An antibody Fv against a Glutamicibacter helix-turn-helix regulator

A surface that mixes lysine and arginine with hydroxyl groups, exposed backbone and hydrophobic side chains asks a binder to pair charges, replace lost water and cover nonpolar atoms all at once. That was the problem posed by this site on a helix-turn-helix transcriptional regulator from Glutamicibacter. All structures and effects on binding described here were computed, not measured, and may be mistaken.

Target sequence: MDVDNPITQSIAAQLRARMAEKKIAVKELAEDTGIKLVSLSRYINGKRDIPASTFAIICGSLGLDGGKVLNEALKEFTG

Starting Fv: VH: EVQLVESGGGLVQPGGSLRLSCAASGFTISDYVMDWVRQAPGKGLEWVADVDLSEDYTIYNQRFKGRFTLSVDRSKNTLYLQMNSLRAEDTAVYYCAREAEDEGYFLYWGQGTLVTVSS VL: DIQMTQSPSSLSASVGDRVTITCKASQDVNDEVAWYQQKPGKAPKLLIYSASSLQTGVPSRFSGSGSGTDFTLTISSLQPEDFATYYCQQGLFTATTFGQGTKVEIK

Structure prediction before any mutation:
Amino acid sequence: MDVDNPITQSIAAQLRARMAEKKIAVKELAEDTGIKLVSLSRYINGKRDIPASTFAIICGSLGLDGGKVLNEALKEFTG
Amino acid sequence: EVQLVESGGGLVQPGGSLRLSCAASGFTISDYVMDWVRQAPGKGLEWVADVDLSEDYTIYNQRFKGRFTLSVDRSKNTLYLQMNSLRAEDTAVYYCAREAEDEGYFLYWGQGTLVTVSS
Amino acid sequence: DIQMTQSPSSLSASVGDRVTITCKASQDVNDEVAWYQQKPGKAPKLLIYSASSLQTGVPSRFSGSGSGTDFTLTISSLQPEDFATYYCQQGLFTATTFGQGTKVEIK
């Protein structure tokens, strides 16, 4: 079941977009990060919130600035 | 009814080889992640390797670097563990296990097959 | 590899006692922890998955809690059939790792 949280869904979408841009398969991400494929699949598909340390590992593998990913996700909240 | 039956264990000398089999029934082996987990006598559980056939993805515990190889015969619905260059510390009960759908935990286990590596 | 450290290594308790076993992960594993029961000569049996979810057919006296690095298995009222060794397991990182086990003996 997908998490009903727009921040979580934005983070997942950005990770998938980067993977598509760099043509990185989930199993390549799993090999590079040491995270099990089934767990990565859940995270990149927005089925669970990503722990901060895991998020940093994934971003490092994908060459993403985690702060920019979070800032983009926070656009779901406008004050 | 899901069943996993391991076989092929026995006594082998150090440096020898052995192939373990895990015959699966009640499900199609290529639909799930399948694992080998071992347990030395009186000791805890140690993960050996897994395969996700749907993703063509096999992972080995690096402690066994190149000595152990997974393979699958889809027509027999059977998982194999080829063990080479066996050492005394490889003495253990070897379990075949099926992971739960979309989760990384071991829902079904076989009865185990004993491998004894001794002179 | 992620170390899973169980406490205690063994314990003796009476029927009806509340038993608590802890498991500490060397880094954040979210809720990706399972607990297994193993009786002598048998394969392990899944009790708890996703840290706190009770597997079908497991008695409700078993419960799990925790997230991140600290996890607990609780048996609310120990029964004679609960004599076994219990293992925690993290499922987030490869290699999948287990705690060293906790042997529960019934007095």
């Amino acid at each position: 079941m997908d998490v009903d949280n727009p921040i979580t869904q934005s983070i997942a979408a950005q990770l998938r977009a980067r993977m598509a841009e760099k043509k990185i398969a989930v199993k390549e991400l799993a090999e590079d990060t040491g995270i099990k494929l089934v767990s990565l699949s859940r995270y990149i598909n927005g089925k669970r919130d990503i722990p901060a340390s895991t998020f940093a590992i994934i971003c490092g593998s994908l060459g993403l600035d985690g702060g920019k990913v979070l800032n983009e996700a926070l656009k779901e909240f406008t004050g | 009814e899901v069943q996993l039956v391991e076989s092929g264990g026995g006594l082998v000398q150090p440096g020898g080889s052995l192939r373990l089999s895990c015959a699966a029934s009640g499900f199609t082996i290529s639909d799930y992640v399948m694992d080998w987990v071992r347990q030395a006598p009186g000791k805890g559980l140690e993960w050996v390797a897994d395969v996700d056939l749907s993703e063509d993805y096999t992972i080995y515990n690096q402690r066994f670097k190149g000595r152990f190889t997974l393979s699958v015969d889809r027509s027999k619905n059977t998982l194999y563990l080829q063990m080479n260059s066996l050492r005394a510390e490889d003495t253990a009960v070897y379990y075949c296990a099926r992971e739960a759908e979309d989760e990384g935990y071991f829902l079904y286990w076989g009865q185990g097959t004993l491998v004894t590596v001794s002179s | 590899d992620i170390q899973m450290t169980q406490s205690p290594s063994s314990l003796s308790a009476s029927v009806g006692d509340r038993v608590t076993i802890t498991c500490k992960a060397s880094q954040d594993v979210n809720d990706e922890v399972a607990w297994y029961q193993q009786k002598p000569g048998k394969a392990p049996k899944l009790l708890i998955y996703s840290a706190s979810s009770l597997q079908t057919g497991v008695p409700s006296r078993f419960s799990g809690s925790g997230s991140g690095t600290d996890f607990t298995l609780t048996i609310s009222s120990l029964q004679p059939e609960d004599f076994a060794t219990y293992y925690c397991q993290q499922g987030l990182f490869t290699a999948t790792t287990f705690g060293q086990g906790t042997k529960v003996e019934i007095k």

Numbering is sequential along each chain, and residues without a heavy-chain or light-chain label belong to the target.

In the starting model, heavy-chain Glu99 paired with Lys36, while heavy-chain Glu103 and light-chain Asp31 and Glu32 gathered around Arg42 and Arg48. Light-chain CDR3 followed the target loop from Gly34 to Lys36, and heavy-chain Tyr57 lay against Lys27, Ala30 and Leu37.

The first variant, light-chain G91A, was expected to enhance affinity and became the working design. The backbone hydrogen bond to Ser39 remained. Lys36 exchanged a hydrogen bond with light-chain Thr96 for a salt bridge with heavy-chain Asp50, and heavy-chain Glu55 lost its backbone bond to Lys27. The methyl group may have acted indirectly, by restraining the loop.

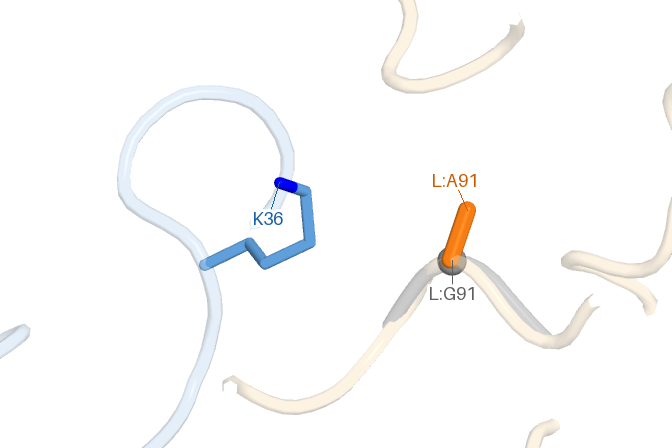
Light-chain G91A near Lys36, with the old side chain gray, the new one orange and target residues blue. Only one of the repeated predictions is pictured each time, with dashes for its possible hydrogen bonds; the text goes by what most predictions agree on, which may be fewer bonds.

Heavy-chain G104N with light-chain L92D/T94Q/A95N was predicted to enhance affinity further and was carried forward. Heavy-chain Asn104 reached Lys36 and hydrogen-bonded to Ser39, where glycine had offered little. Light-chain Asp92 kept the leucine's backbone bond to Lys36 and added bonds to Ser39 and Tyr43, whose hydroxyls suit a carboxylate. Light-chain Gln94 added bonds to the backbone of Ala30 and Ile35, while light-chain Asn95 made no lasting contact. The new polar network probably outweighed the bonds that light-chain Glu32 lost to Ser39 and Tyr43, though no single edit could be credited.

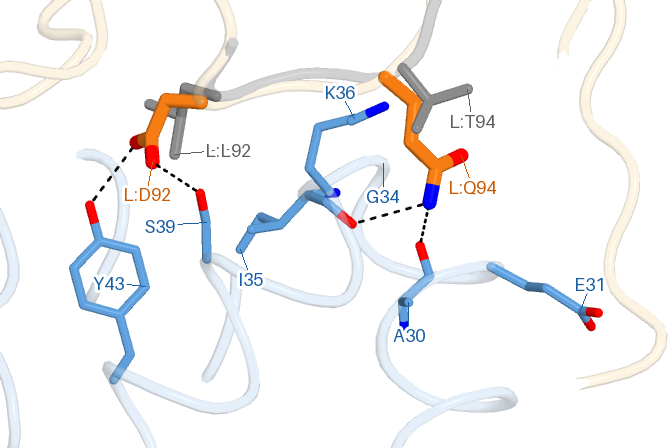
Light-chain L92D/T94Q with Ala30, Gly34, Ile35, Lys36, Ser39 and Tyr43.

Light-chain D28G/D92Y was expected to reduce affinity sharply. The glycine gave up contact with Pro51. The tyrosine reached Ile35 and Thr54 but abandoned Ser39 and Tyr43, and light-chain Asn30 also lost its bond to Tyr43. The new contacts apparently could not make up for these losses.

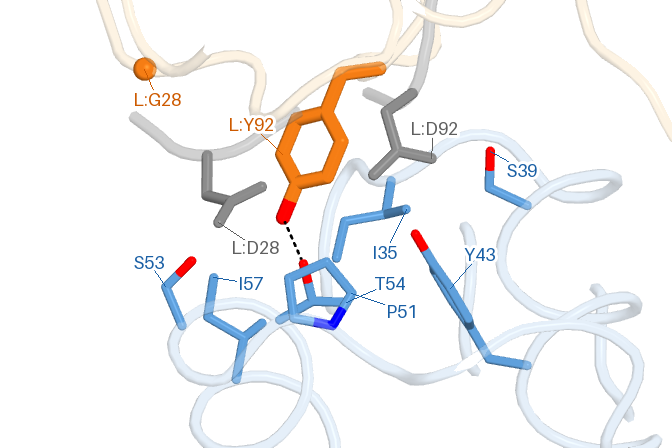
Light-chain D28G/D92Y with Ile35, Ser39, Tyr43, Pro51 and Thr54.

Combining heavy-chain Y57W/E103Y with light-chain D28G/D92R reduced the predicted affinity. The pose shifted, and the tryptophan rested on Leu37 instead of Lys27 and Glu31. Heavy-chain Tyr103 could not keep the salt bridge to Arg42, light-chain Gly28 left Pro51, and light-chain Arg92 bonded to Ser53 and Thr54 in place of Ser39 and Tyr43. Removing acids opposite a basic surface was a plausible cause.

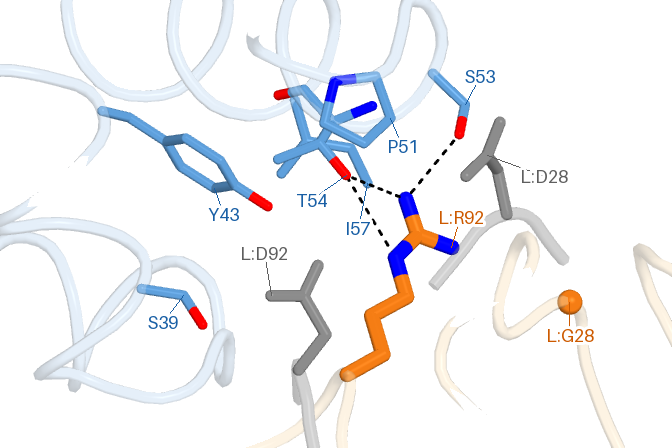
Light-chain D28G/D92R with Ser39, Tyr43, Pro51, Ser53 and Thr54.

For heavy-chain Y57V with light-chain D28N/N30H/D31W, a large reduction in affinity was expected. No reliable pose emerged, so the new contacts were unknown. The replaced residues had supplied, among other things, a salt bridge to Arg48 and hydrogen bonds to Tyr43, Arg48 and the Asp49 backbone.

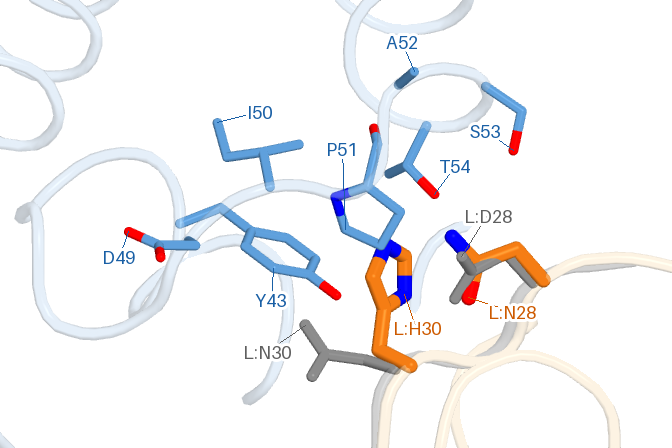
Light-chain D28N/N30H laid onto the working design's pose, near Tyr43, Asp49 and Pro51.

Heavy-chain E55L with light-chain A91Y was predicted to reduce affinity. The leucine kept the backbone bond to Lys27 but lost contact with Leu37. The tyrosine, like the alanine, only grazed Lys36 and Ser39, yet heavy-chain Asn104 lost its bond to Ser39 and light-chain Asp92 no longer pressed against Tyr43. The ring may have crowded its neighbours.

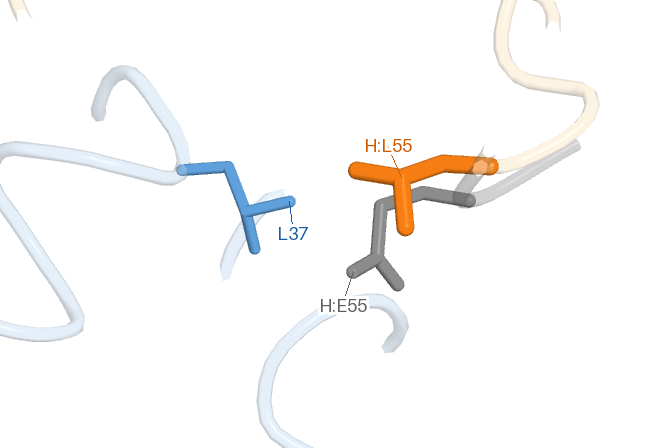
Heavy-chain E55L beside Leu37.

Heavy-chain E99R/N104G with light-chain D92L/Q94T was expected to reduce affinity greatly. The complex could not be modelled with confidence. The reversions removed side chains that had bonded to Ser39, Tyr43 and the target backbone, and arginine replaced an acidic partner of Lys36, probably setting like charges together.

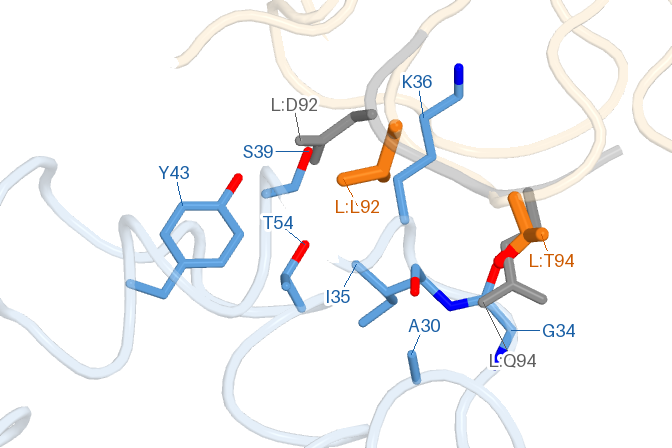
Light-chain D92L/Q94T with Ala30, Ile35, Lys36, Ser39 and Tyr43.

On its own, light-chain Q94F reduced the expected affinity. Phenylalanine kept the backbone bond to Gly34 and still lay along the target loop, but could not hydrogen-bond to Ala30 or Ile35. A bulky nonpolar ring may be a poor cover for exposed polar backbone.

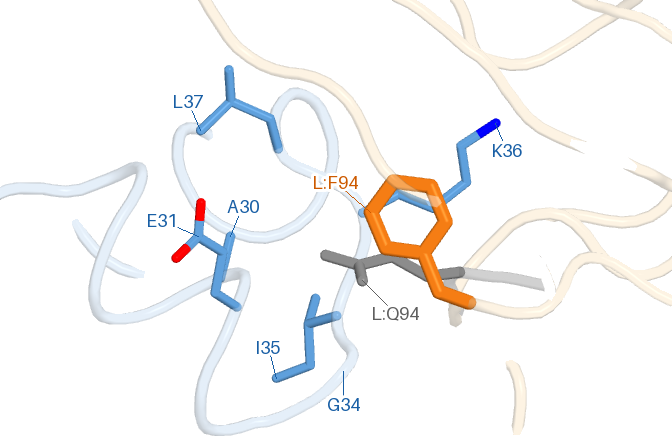
Light-chain Q94F with Ala30, Gly34, Ile35, Lys36 and Leu37.

Light-chain Q94N left predicted affinity about the same, and glutamine was retained. Asparagine kept the Gly34 bond and contact with Lys36 but also lost the bonds to Ala30 and Ile35. Their loss alone therefore seemed not to explain the phenylalanine result.

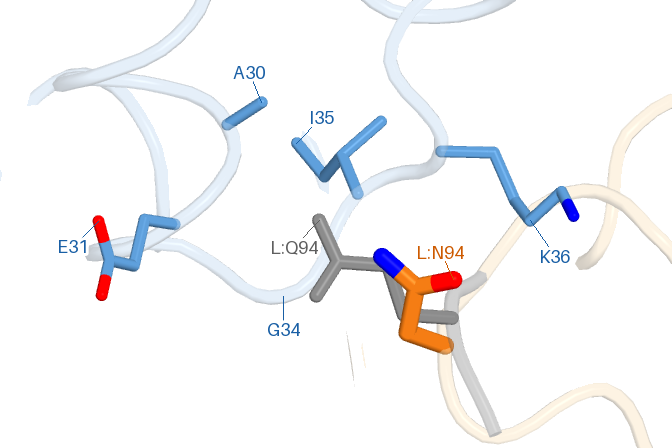
Light-chain Q94N with Ala30, Gly34, Ile35 and Lys36.

Heavy-chain E103D with light-chain E32D was expected to reduce affinity. Heavy-chain Asp103 still paired with Arg42. Light-chain Asp32 kept Arg48 and gained a bond to Ser39, but no longer reached Arg42. Since charge was conserved, side-chain length probably mattered, with glutamate able to span both arginines.

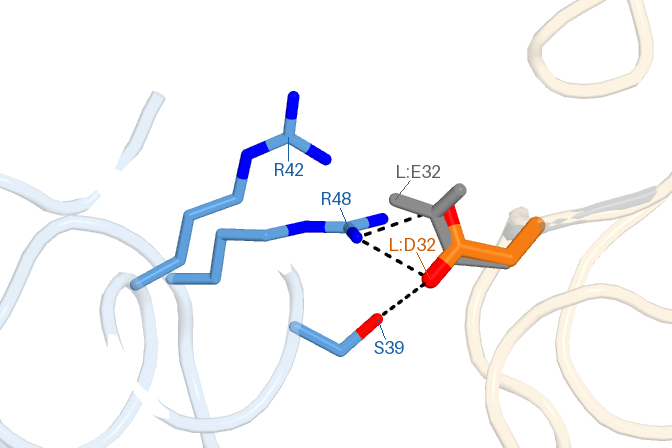
Light-chain E32D with Ser39, Arg42 and Arg48.

With light-chain Q94S, affinity was expected to hold roughly steady, and the working design stayed as it was. Of the glutamine's contacts, serine kept only the backbone bond to Gly34, suggesting that this position worked mainly through its main chain.

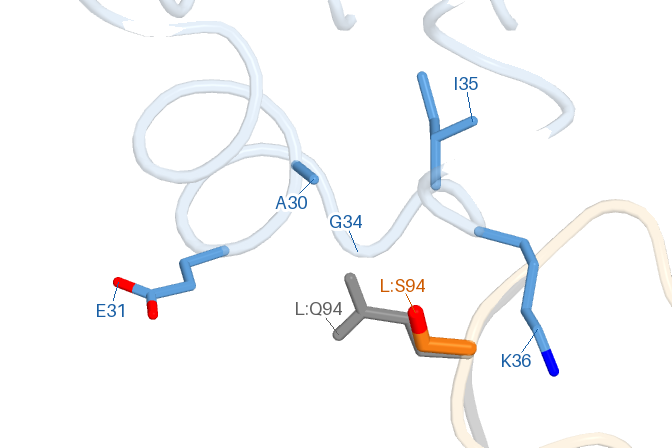
Light-chain Q94S with Ala30, Gly34, Ile35 and Lys36.

Light-chain N30I/A91R brought a steep reduction in predicted affinity. The variant had no trustworthy pose. Isoleucine has no polar group to replace the asparagine's bonds to Tyr43, Arg48 and Asp49, and arginine would bring bulk and positive charge near Lys36. Either could have been responsible.

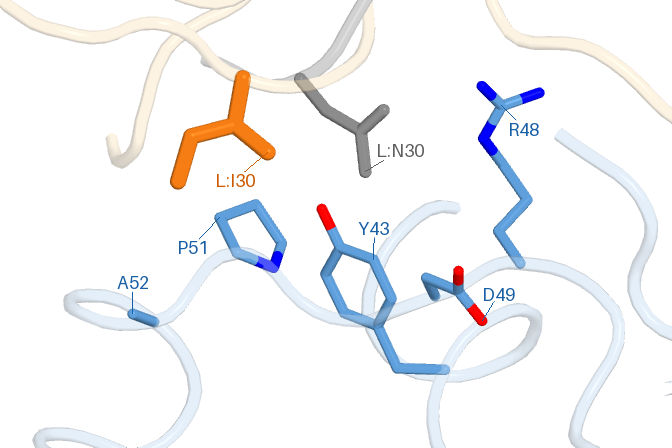
Light-chain N30I with Tyr43, Arg48, Asp49 and Pro51.

Heavy-chain D56T was expected to leave affinity essentially unchanged and was not kept. Both residues merely brushed Lys27, so this acid apparently contributed little.

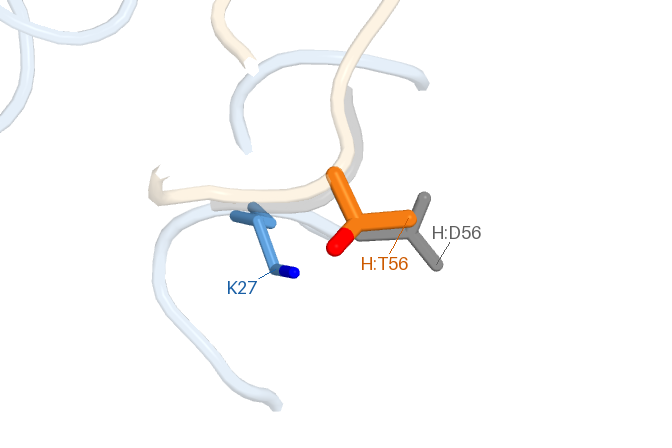
Heavy-chain D56T beside Lys27.

Heavy-chain V33T/Y57F was expected to enhance affinity and became the working design. The tyrosine had touched Lys27 and Glu31, whereas phenylalanine also covered Ala30 and Leu37, and heavy-chain Asp56 gained a backbone bond to Lys27. Losing the hydroxyl may have let the ring settle onto this partly nonpolar patch. Heavy-chain position 33 made no persistent contact before or after, but an indirect contribution could not be excluded.

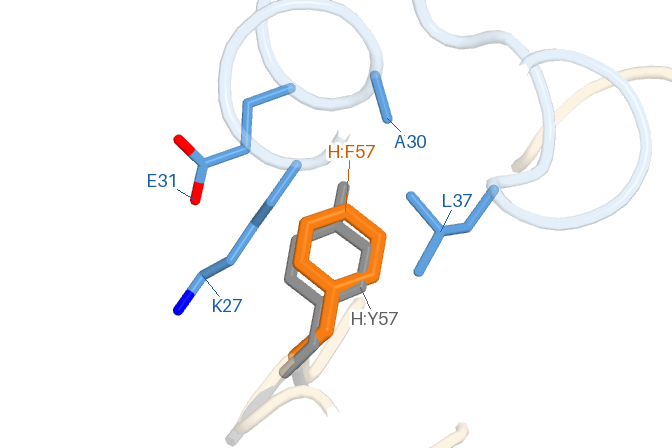
Heavy-chain Y57F with Lys27, Ala30, Glu31 and Leu37.

Heavy-chain T33V/D52F/F57S with light-chain Q94N reduced the modelled affinity. Serine surrendered the ring's contacts and scarcely reached Lys27. Heavy-chain Phe52, like the aspartate, only skimmed Leu37, and heavy-chain Val33 stayed clear of the target. Since light-chain Q94N had been neutral alone, the heavy-chain edits were the likelier cause, particularly the lost ring.

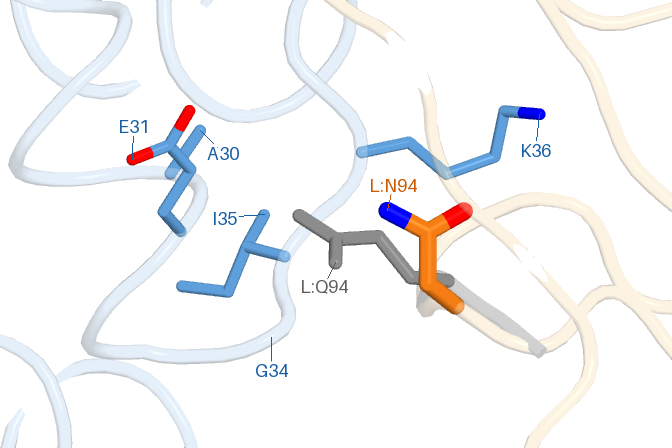
Light-chain Q94N with Ala30, Glu31, Gly34, Ile35 and Lys36.

Heavy-chain E55F made no appreciable difference to expected affinity and was not adopted. Phenylalanine preserved both the backbone bond to Lys27 and the contact with Leu37, so a charge seemed unnecessary there.

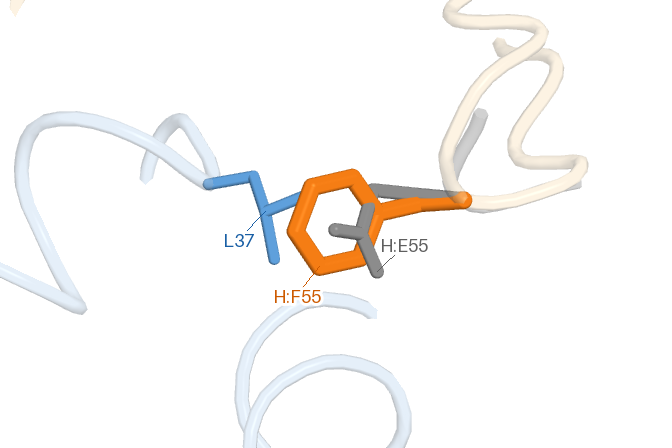
Heavy-chain E55F beside Leu37.

The best design carried heavy-chain V33T/Y57F/G104N and light-chain G91A/L92D/T94Q/A95N. Together these edits were expected to enhance affinity greatly over the start, and the interface was modelled with confidence.

Final Fv: VH: EVQLVESGGGLVQPGGSLRLSCAASGFTISDYTMDWVRQAPGKGLEWVADVDLSEDFTIYNQRFKGRFTLSVDRSKNTLYLQMNSLRAEDTAVYYCAREAEDENYFLYWGQGTLVTVSS VL: DIQMTQSPSSLSASVGDRVTITCKASQDVNDEVAWYQQKPGKAPKLLIYSASSLQTGVPSRFSGSGSGTDFTLTISSLQPEDFATYYCQQADFQNTTFGQGTKVEIK

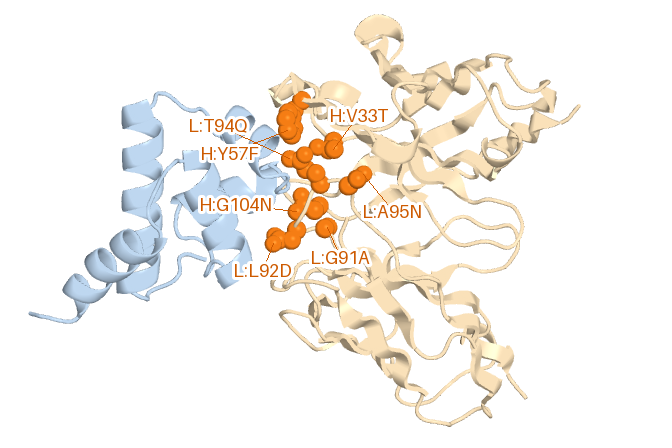
The final complex, with the target pale blue, the binder pale orange and side chains that differ from the start as orange spheres.

The predictions favored a binder that met the target's basic residues with well-placed acids: heavy-chain Asp50 and Glu99 at Lys36, heavy-chain Glu103 at Arg42, light-chain Asp31 at Arg48, and light-chain Glu32 spanning both arginines. Around Ser39 and Tyr43 they favored compact hydrogen-bonding side chains, namely heavy-chain Asn104 and light-chain Asn30 and Asp92, with a small alanine at light-chain position 91. Light-chain Asp28 lay against Pro51, and phenylalanine at heavy-chain position 57 suited the patch around Ala30 and Leu37.

Light-chain position 94 accepted glutamine, asparagine or serine but fared worse with phenylalanine, while heavy-chain positions 55 and 56 could each do without their charge. The predictions went against placing arginine opposite the basic surface, shortening the glutamates at Arg42, and putting bulky or nonpolar residues into the hydrogen-bond network, although these warnings came from variants with several edits at once.